The target was a PPOX class F420-dependent oxidoreductase from Actinomycetota.

Target sequence: MITDEKYARLTTYTRSGEAKTLPIWLADLGDGTCGFTTWSGSWKAKRLTNDPRVELQASDTRGHINEGSEPLTGTAIIAYDADFVRVRKAIQAKYGFEVTLIRLLVWLKTLFGGGGPSDCAIIITLQD

Starting minibinder sequence: MSEEEREILRVLAENLPGLEYLMAAIAVFLIETGDDERTRRELREVLRRYRETGDASELVRFALNMADIFADMYDGNN

Backbone model:
């Protein structure tokens, strides 16, 4: 199961069809879907609003594909409120203390004018 | 904490102002305690090149780039 991997490379698409890849956390949501939290103002959230297609593949923290892994395709939705909280809890359960450290990193980056705190979740339904 | 990890943090402290150092140090801690052996190995290669050249710029860039990568997993600008 891809949700047994610690990191995955996410592929999303721009309006012109260009593929953009980035490493993500990924948690099983218990209902056949998986997901992670993000900021609604991020480029990945904007791309998924326009084109919900995604690919996932097991990777290291830098997005380098793990040997023997296969790409998986699916579709994503952007979720808020209760669904965001559910995904946040799943990420916290899987990644534990690392969530605390990364929240500190995010806070530090906002002092330099970086992004914003996570406020939504990307929920992915994988195809067979 | 290993002697190599201590050396990395010292070099970062000598080359980054306080808040940027803290971001870089958190990233190094996440690399060292995580299960991504490839990235940990690359960090050691970067340290080795610093030892050979005396130039800390690659190590600083690597650590700050990793801080951005880890942060983007949670809040993401990309």
């Amino acid at each position: 199961m891809i949700t047994d991997e610690k990191y995955a490379r996410l592929t999303t698409y721009t309006r012109s069809g260009e593929a953009k890849t980035l490493p993500i956390w990924l948690a099983d949501l218990g209902d056949g879907t998986c997901g992670f939290t993000t900021w609604s103002g991020s480029w990945k959230a904007k791309r998924l609003t326009n084109d919900p297609r995604v690919e996932l593949q097991a990777s290291d923290t830098r997005g380098h594909i793990n040997e023997g892994s296969e790409p998986l395709t699916g579709t994503a939705i952007i979720a808020y409120d209760a669904d965001f909280v559910r995904v946040r809890k799943a990420i916290q359960a899987k990644y534990g203390f690392e969530v605390t450290l990364i929240r500190l990193l995010v806070w530090l980056k906002t002092l330099f004018g970086g992004g914003g705190p996570s406020d939504c979740a990307i929920i992915i339904t994988l195809q067979d | 904490m290993s002697e190599e990890e201590r050396e990395i943090l010292r070099v970062l402290a000598e080359n980054l102002p306080g808040l940027e150092y803290l971001m870089a140090a958190i990233a190094v801690f996440l690399i060292e305690t995580g299960d991504d052996e490839r990235t940990r190995r690359e960090l050691r290669e970067v340290l080795r090149r610093y030892r050979e050249t005396g130039d800390a710029s690659e190590l600083v860039r690597f650590a700050l780039n990793m801080a951005d990568i880890f942060a983007d997993m949670y809040d993401g600008n990309n």

All structures and binding changes described here were computed predictions, not laboratory measurements.

The F62I/I69L mutant was expected to bind far more weakly than the starting design, which remained the current lead. In binder helix 4, Phe62 had grazed target Arg62, whereas Ile62 made no lasting contact. Binder Ile69 had brushed target Pro23, Thr61 and Arg62, while Leu69 rested on Arg62 alone. Binder Thr39 also lost its hydrogen bond to target Thr61. These modest shifts did not explain so large a drop, and neither mutation was tried alone.

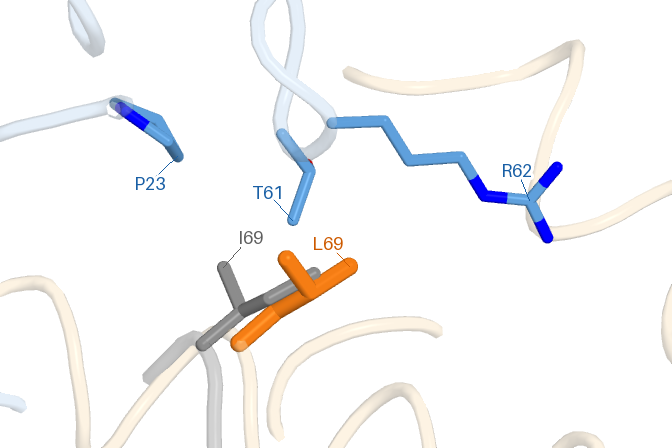
I69L beside target Pro23, Thr61 and Arg62, with the old side chain in gray, the new one in orange and target residues in blue. Only one of the repeated predictions is pictured each time, with dashes for its possible hydrogen bonds; a bond that most other predictions lack is treated as absent in the text.

The binder with I26T was predicted to bind less avidly than the current lead and was set aside. In binder helix 2, Ile26 had nestled against Leu101, Leu104 and Leu105 of a target helix. Threonine no longer reached Leu104, and a smaller, polar side chain probably suited this greasy surface poorly.

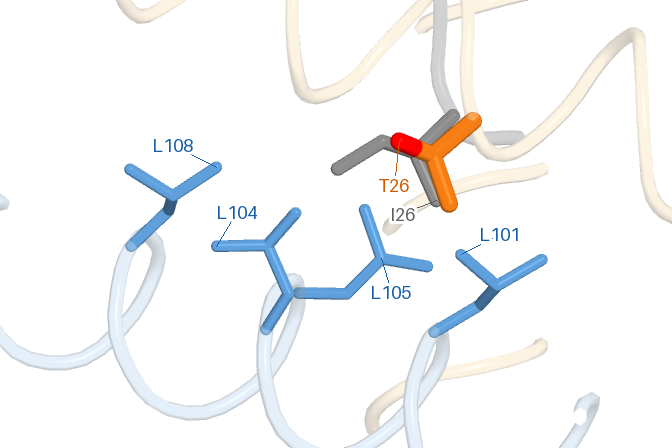
I26T with target Leu101, Leu104, Leu105 and Leu108.

The L19P change seemed to help predicted binding, and this mutant became the current lead. Leu19, in binder helix 2, had leaned on target Phe112, whereas proline lightly touched target Leu108, Leu111 and Phe112. Elsewhere, binder Glu42 gained a salt bridge with target Arg62, and binder Tyr74 reached target Val99. With such light local contacts, the benefit may have come from proline restricting the backbone and adjusting how the binder sat.

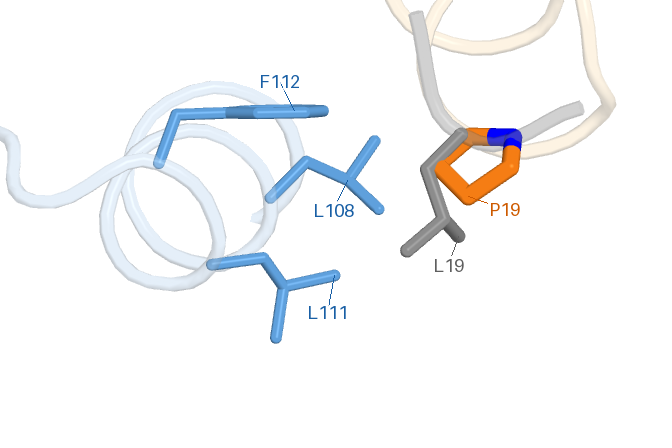
L19P with target Leu108, Leu111 and Phe112.

Against the current lead, Y74S was predicted to give a poorer binder, so tyrosine stayed. Tyr74, in binder helix 4, had lain among target Val99, Ile102, Arg103, Val106 and Ser118. Serine gave up that packing and made only backbone hydrogen bonds to target Thr38, which apparently could not make up for removing a large ring from a partly hydrophobic pocket.

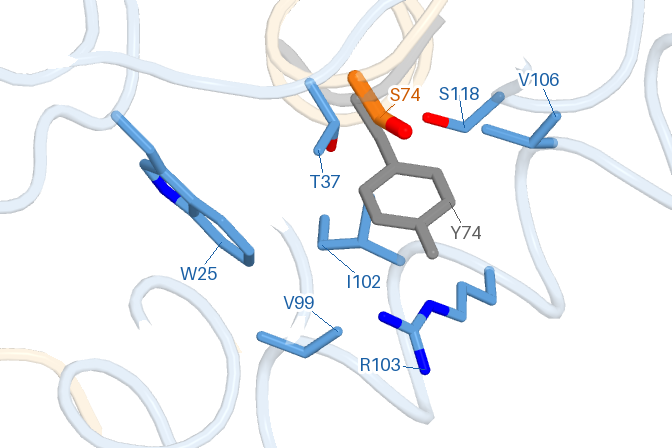
Y74S with target Trp25, Thr37, Val99, Ile102, Arg103, Val106 and Ser118.

For modelled binding, Y74W was about neutral, and it was not kept. Tryptophan preserved the tyrosine's contacts, extended to target Trp25, Arg88 and Ile91, and hydrogen-bonded through its backbone to target Thr37 and Ser118. The pocket seemed to accept either large aromatic residue, but touching more of the target brought no advantage.

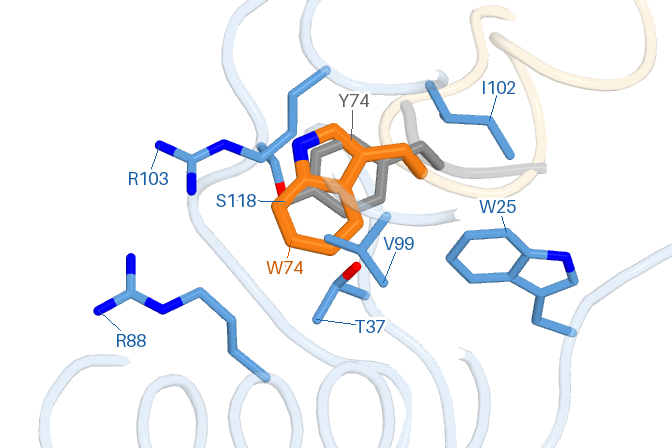
Y74W with target Trp25, Thr37, Arg88, Val99, Ile102, Arg103 and Ser118.

When introduced into the current lead, N77H improved predicted binding and was carried forward. In the binder's C-terminal loop, Asn77 had touched target Trp39 and shared a backbone hydrogen bond with target Trp43. Histidine stayed against Trp39 and exchanged that bond for contact with target Gly115 and Gly116 and a hydrogen bond to the backbone of target Pro117. This may have seated the tail better at this stage, even though the salt bridges from binder Glu42 to target Arg62 and binder Asp72 to target Lys109 disappeared.

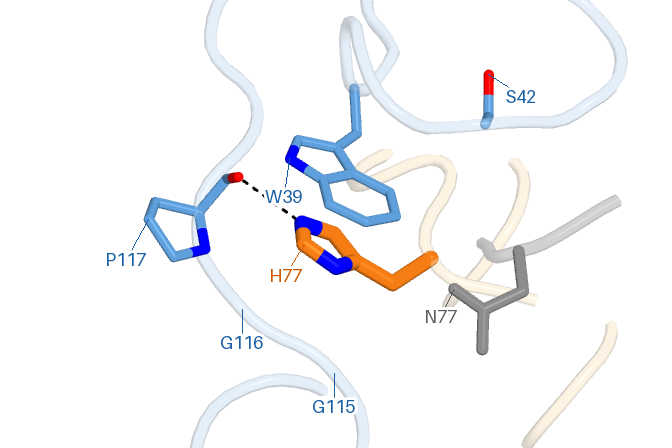
N77H with target Trp39, Ser42, Gly115, Gly116 and Pro117.

For I26T, now made on the L19P/N77H background, binding was expected to be weaker than the current lead's, and isoleucine was retained. Binder Thr26 again kept target Leu101 and Leu105 but lost Leu104. A new contact between binder Leu30 and target Leu101 did not offset this, reinforcing the inference that the leucine patch needed a hydrophobic partner.

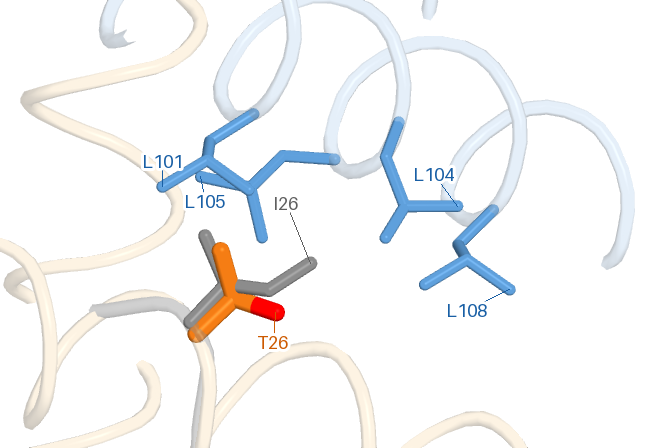
I26T beside target Leu101, Leu104, Leu105 and Leu108.

The binder with F70Y/D75S was predicted to bind more avidly than the current lead and replaced it. In binder helix 4, Tyr70 met target Thr61 and Ile102 just as phenylalanine had. In the tail, Asp75 had touched target Val106 and hydrogen-bonded to the backbones of target Trp39 and Gly116. Serine lost the Trp39 bond, kept the rest, and added bonds to the backbones of target Pro117 and Ser118. A small hydroxyl plausibly fitted this loop better than a carboxylate, although neither mutation could be credited separately.

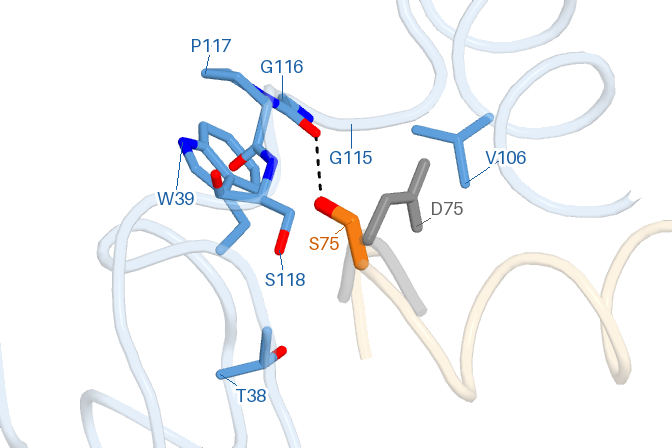
D75S with target Thr38, Trp39, Val106 and Gly115 through Ser118.

The D68E/A71S change seemed to do little to predicted binding and was not adopted. In binder helix 4, Glu68 maintained the salt bridge that aspartate had made with target Lys109. Binder Ala71 had sat against the same lysine, while serine only skimmed target Ile102, Leu105, Val106 and Lys109. Conserving the charge at one position and the small size at the other probably explained the tolerance.

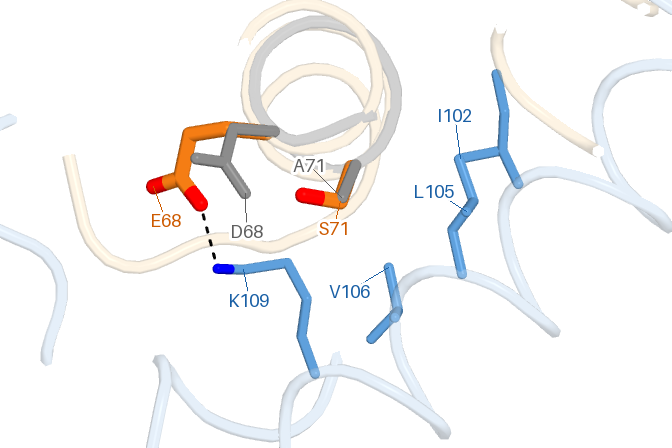
D68E/A71S with target Ile102, Leu105, Val106 and Lys109.

Against the current lead, F62N was predicted to leave binding essentially unchanged, and phenylalanine stayed. Asparagine lost the faint contact between binder Phe62 and target Arg62, while binder Glu42 regained its salt bridge to that arginine. The ring thus looked dispensable. That cast some suspicion on I69L in the first mutant, though both the background and the replacement at position 62 differed.

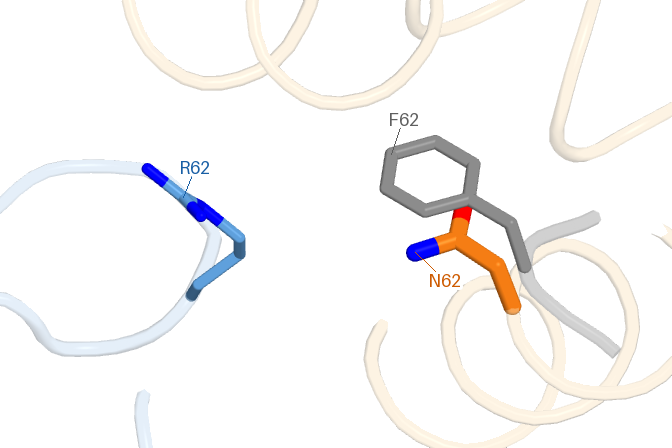
Binder mutation F62N with target Arg62.

For computed binding, I26F/D68W was detrimental, and the current lead stood. Compared with isoleucine, binder Phe26 shifted along the target helix, leaving Leu101 for Leu108, which binder Leu22 no longer touched. Binder Trp68 lay against target Lys109 and Gly114 but could not form the aspartate's salt bridge, although binder Asp72 now paired with the lysine. Extra bulk at either position, or the lost charge, could have been responsible.

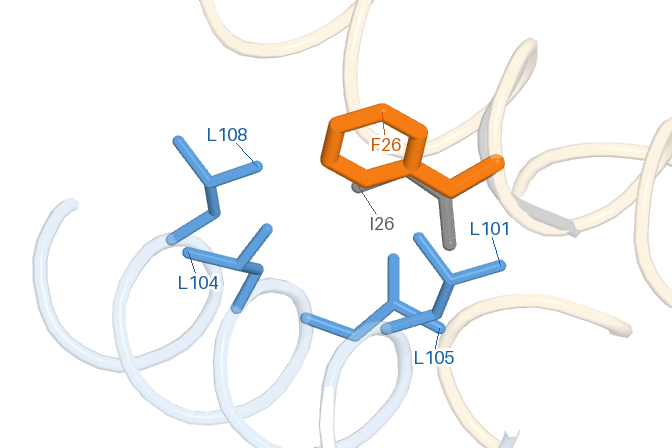
I26F with target Leu101, Leu104, Leu105 and Leu108.

When introduced into the current lead, H77I had no clear effect on predicted binding and was not retained. By this stage, binder His77 held the target only through a backbone hydrogen bond with Trp43, and isoleucine made the same bond. A contact between main chains would be expected to depend little on the side chain.

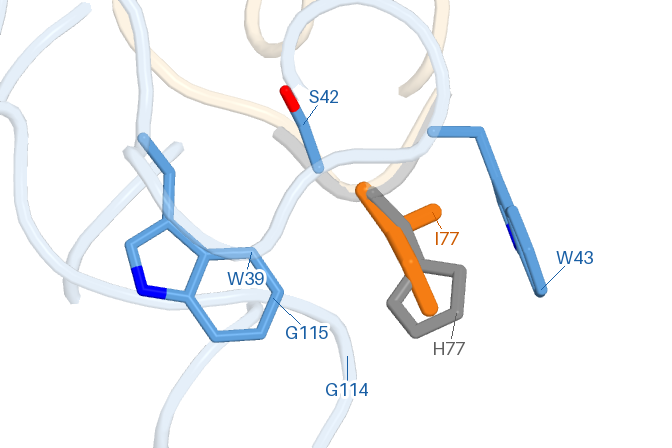
H77I with target Trp39, Ser42, Trp43, Gly114 and Gly115.

For the F29Y/S75K mutant, binding was expected to be weaker than the current lead's, so it was dropped. In binder helix 2, Tyr29 kept the phenylalanine's contacts with target Phe97 and Leu101. Binder Lys75 stretched across target Trp39 and Gly116 through Ser118, but lost the serine's contact with target Val106 and its hydrogen bonds to Pro117 and Ser118. A poorer fit to that loop was a plausible cause, though a cost from F29Y could not be excluded.

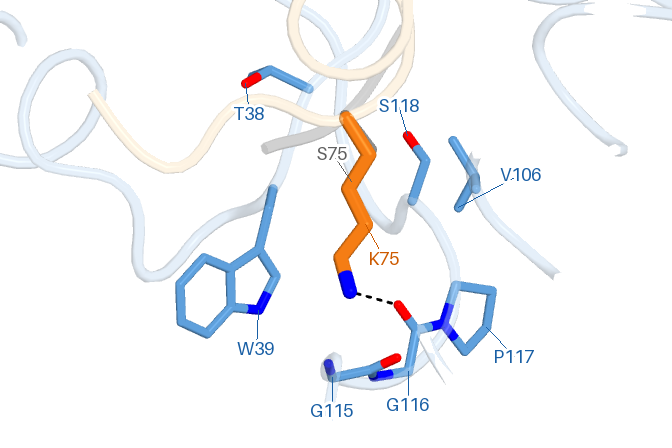
S75K with target Thr38, Trp39, Val106 and Gly115 through Ser118.

The binder with D36P was predicted to bind less avidly than the current lead and was discarded. Asp36, in the binder loop before helix 3, had hydrogen-bonded to both the side chain and backbone of target Thr61, despite lying near the negative charge of target Asp60. Proline touched target Tyr7 and Asp60 but made neither bond, and binder Thr39 lost its hydrogen bond to target Arg62. The polar network apparently mattered more than relief from repulsion, although proline may also have strained the loop.

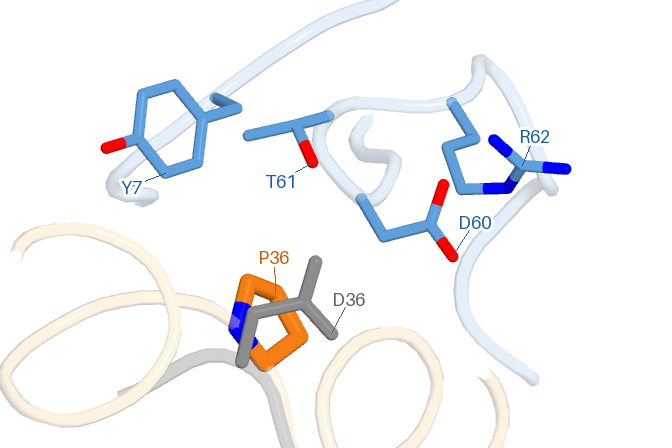
D36P with target Tyr7, Asp60, Thr61 and Arg62.

The M66T change seemed to make no real difference to modelled binding, and methionine was kept. In binder helix 4, Met66 had rested on target Thr61 and Arg62. Threonine instead hydrogen-bonded to Arg62, while binder Thr39 lost its own bond to that residue, so the gains and losses may have cancelled.

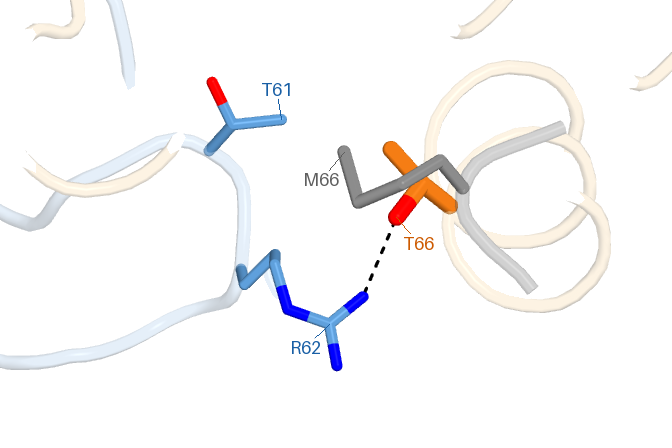
M66T with target Thr61 and Arg62.

Against the current lead, H77Q was predicted to give a roughly equivalent binder, and histidine stayed. Binder Gln77 preserved the backbone hydrogen bond to target Trp43 and added contact with target Gly115. As with isoleucine, the main chain appeared to matter more than the side chain on this background.

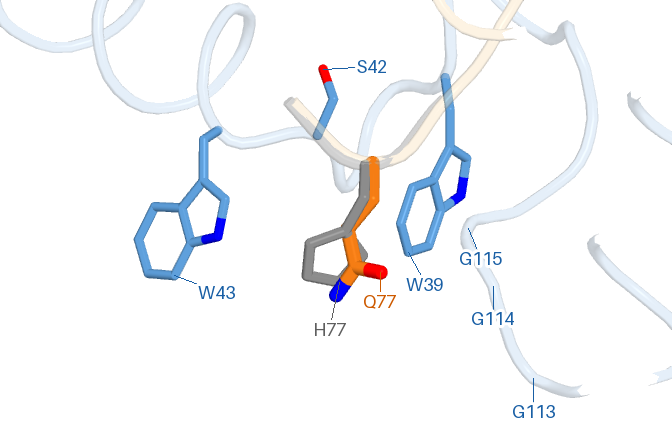
H77Q with target Trp39, Ser42, Trp43 and Gly113 through Gly115.

The best design overall carried L19P/F70Y/D75S/N77H. It was predicted to bind far better than the starting design, and its interface was modelled with confidence.

Final sequence: MSEEEREILRVLAENLPGPEYLMAAIAVFLIETGDDERTRRELREVLRRYRETGDASELVRFALNMADIYADMYSGHN

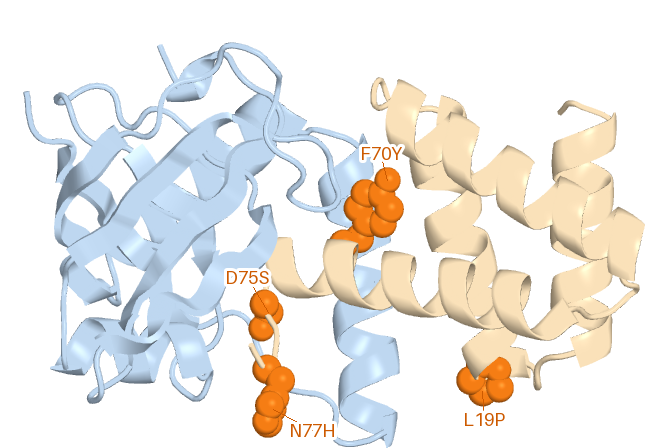
The final complex, with the target in pale blue, the binder in pale orange and side chains that differ from the start as orange spheres.

The predictions favored a binder that laid a hydrophobic helix face along the target surface from Phe97 to Phe112. Binder Leu22, Met23, Ile26, Phe29 and Leu30 supplied that face, with isoleucine preferred to threonine at position 26 and proline to leucine at position 19. They also favored a large aromatic residue, tyrosine or tryptophan, at binder position 74, against target Val99, Ile102, Arg103 and Val106.

Around this core, the predictions favored well-placed polar groups: binder Asp36 bonded to target Thr61, and binder Ser75, introduced together with Tyr70, bonded to the target backbone from Gly116 to Ser118. Either acidic residue at binder position 68 paired with target Lys109. Histidine was preferred to asparagine at binder position 77, though isoleucine and glutamine later served equally well, and positions 62 and 66 tolerated asparagine and threonine, respectively. The mutations to avoid, by prediction, were I26T, Y74S and D36P, along with the pairs I26F/D68W, F29Y/S75K and especially F62I/I69L, whose individual contributions remained unresolved.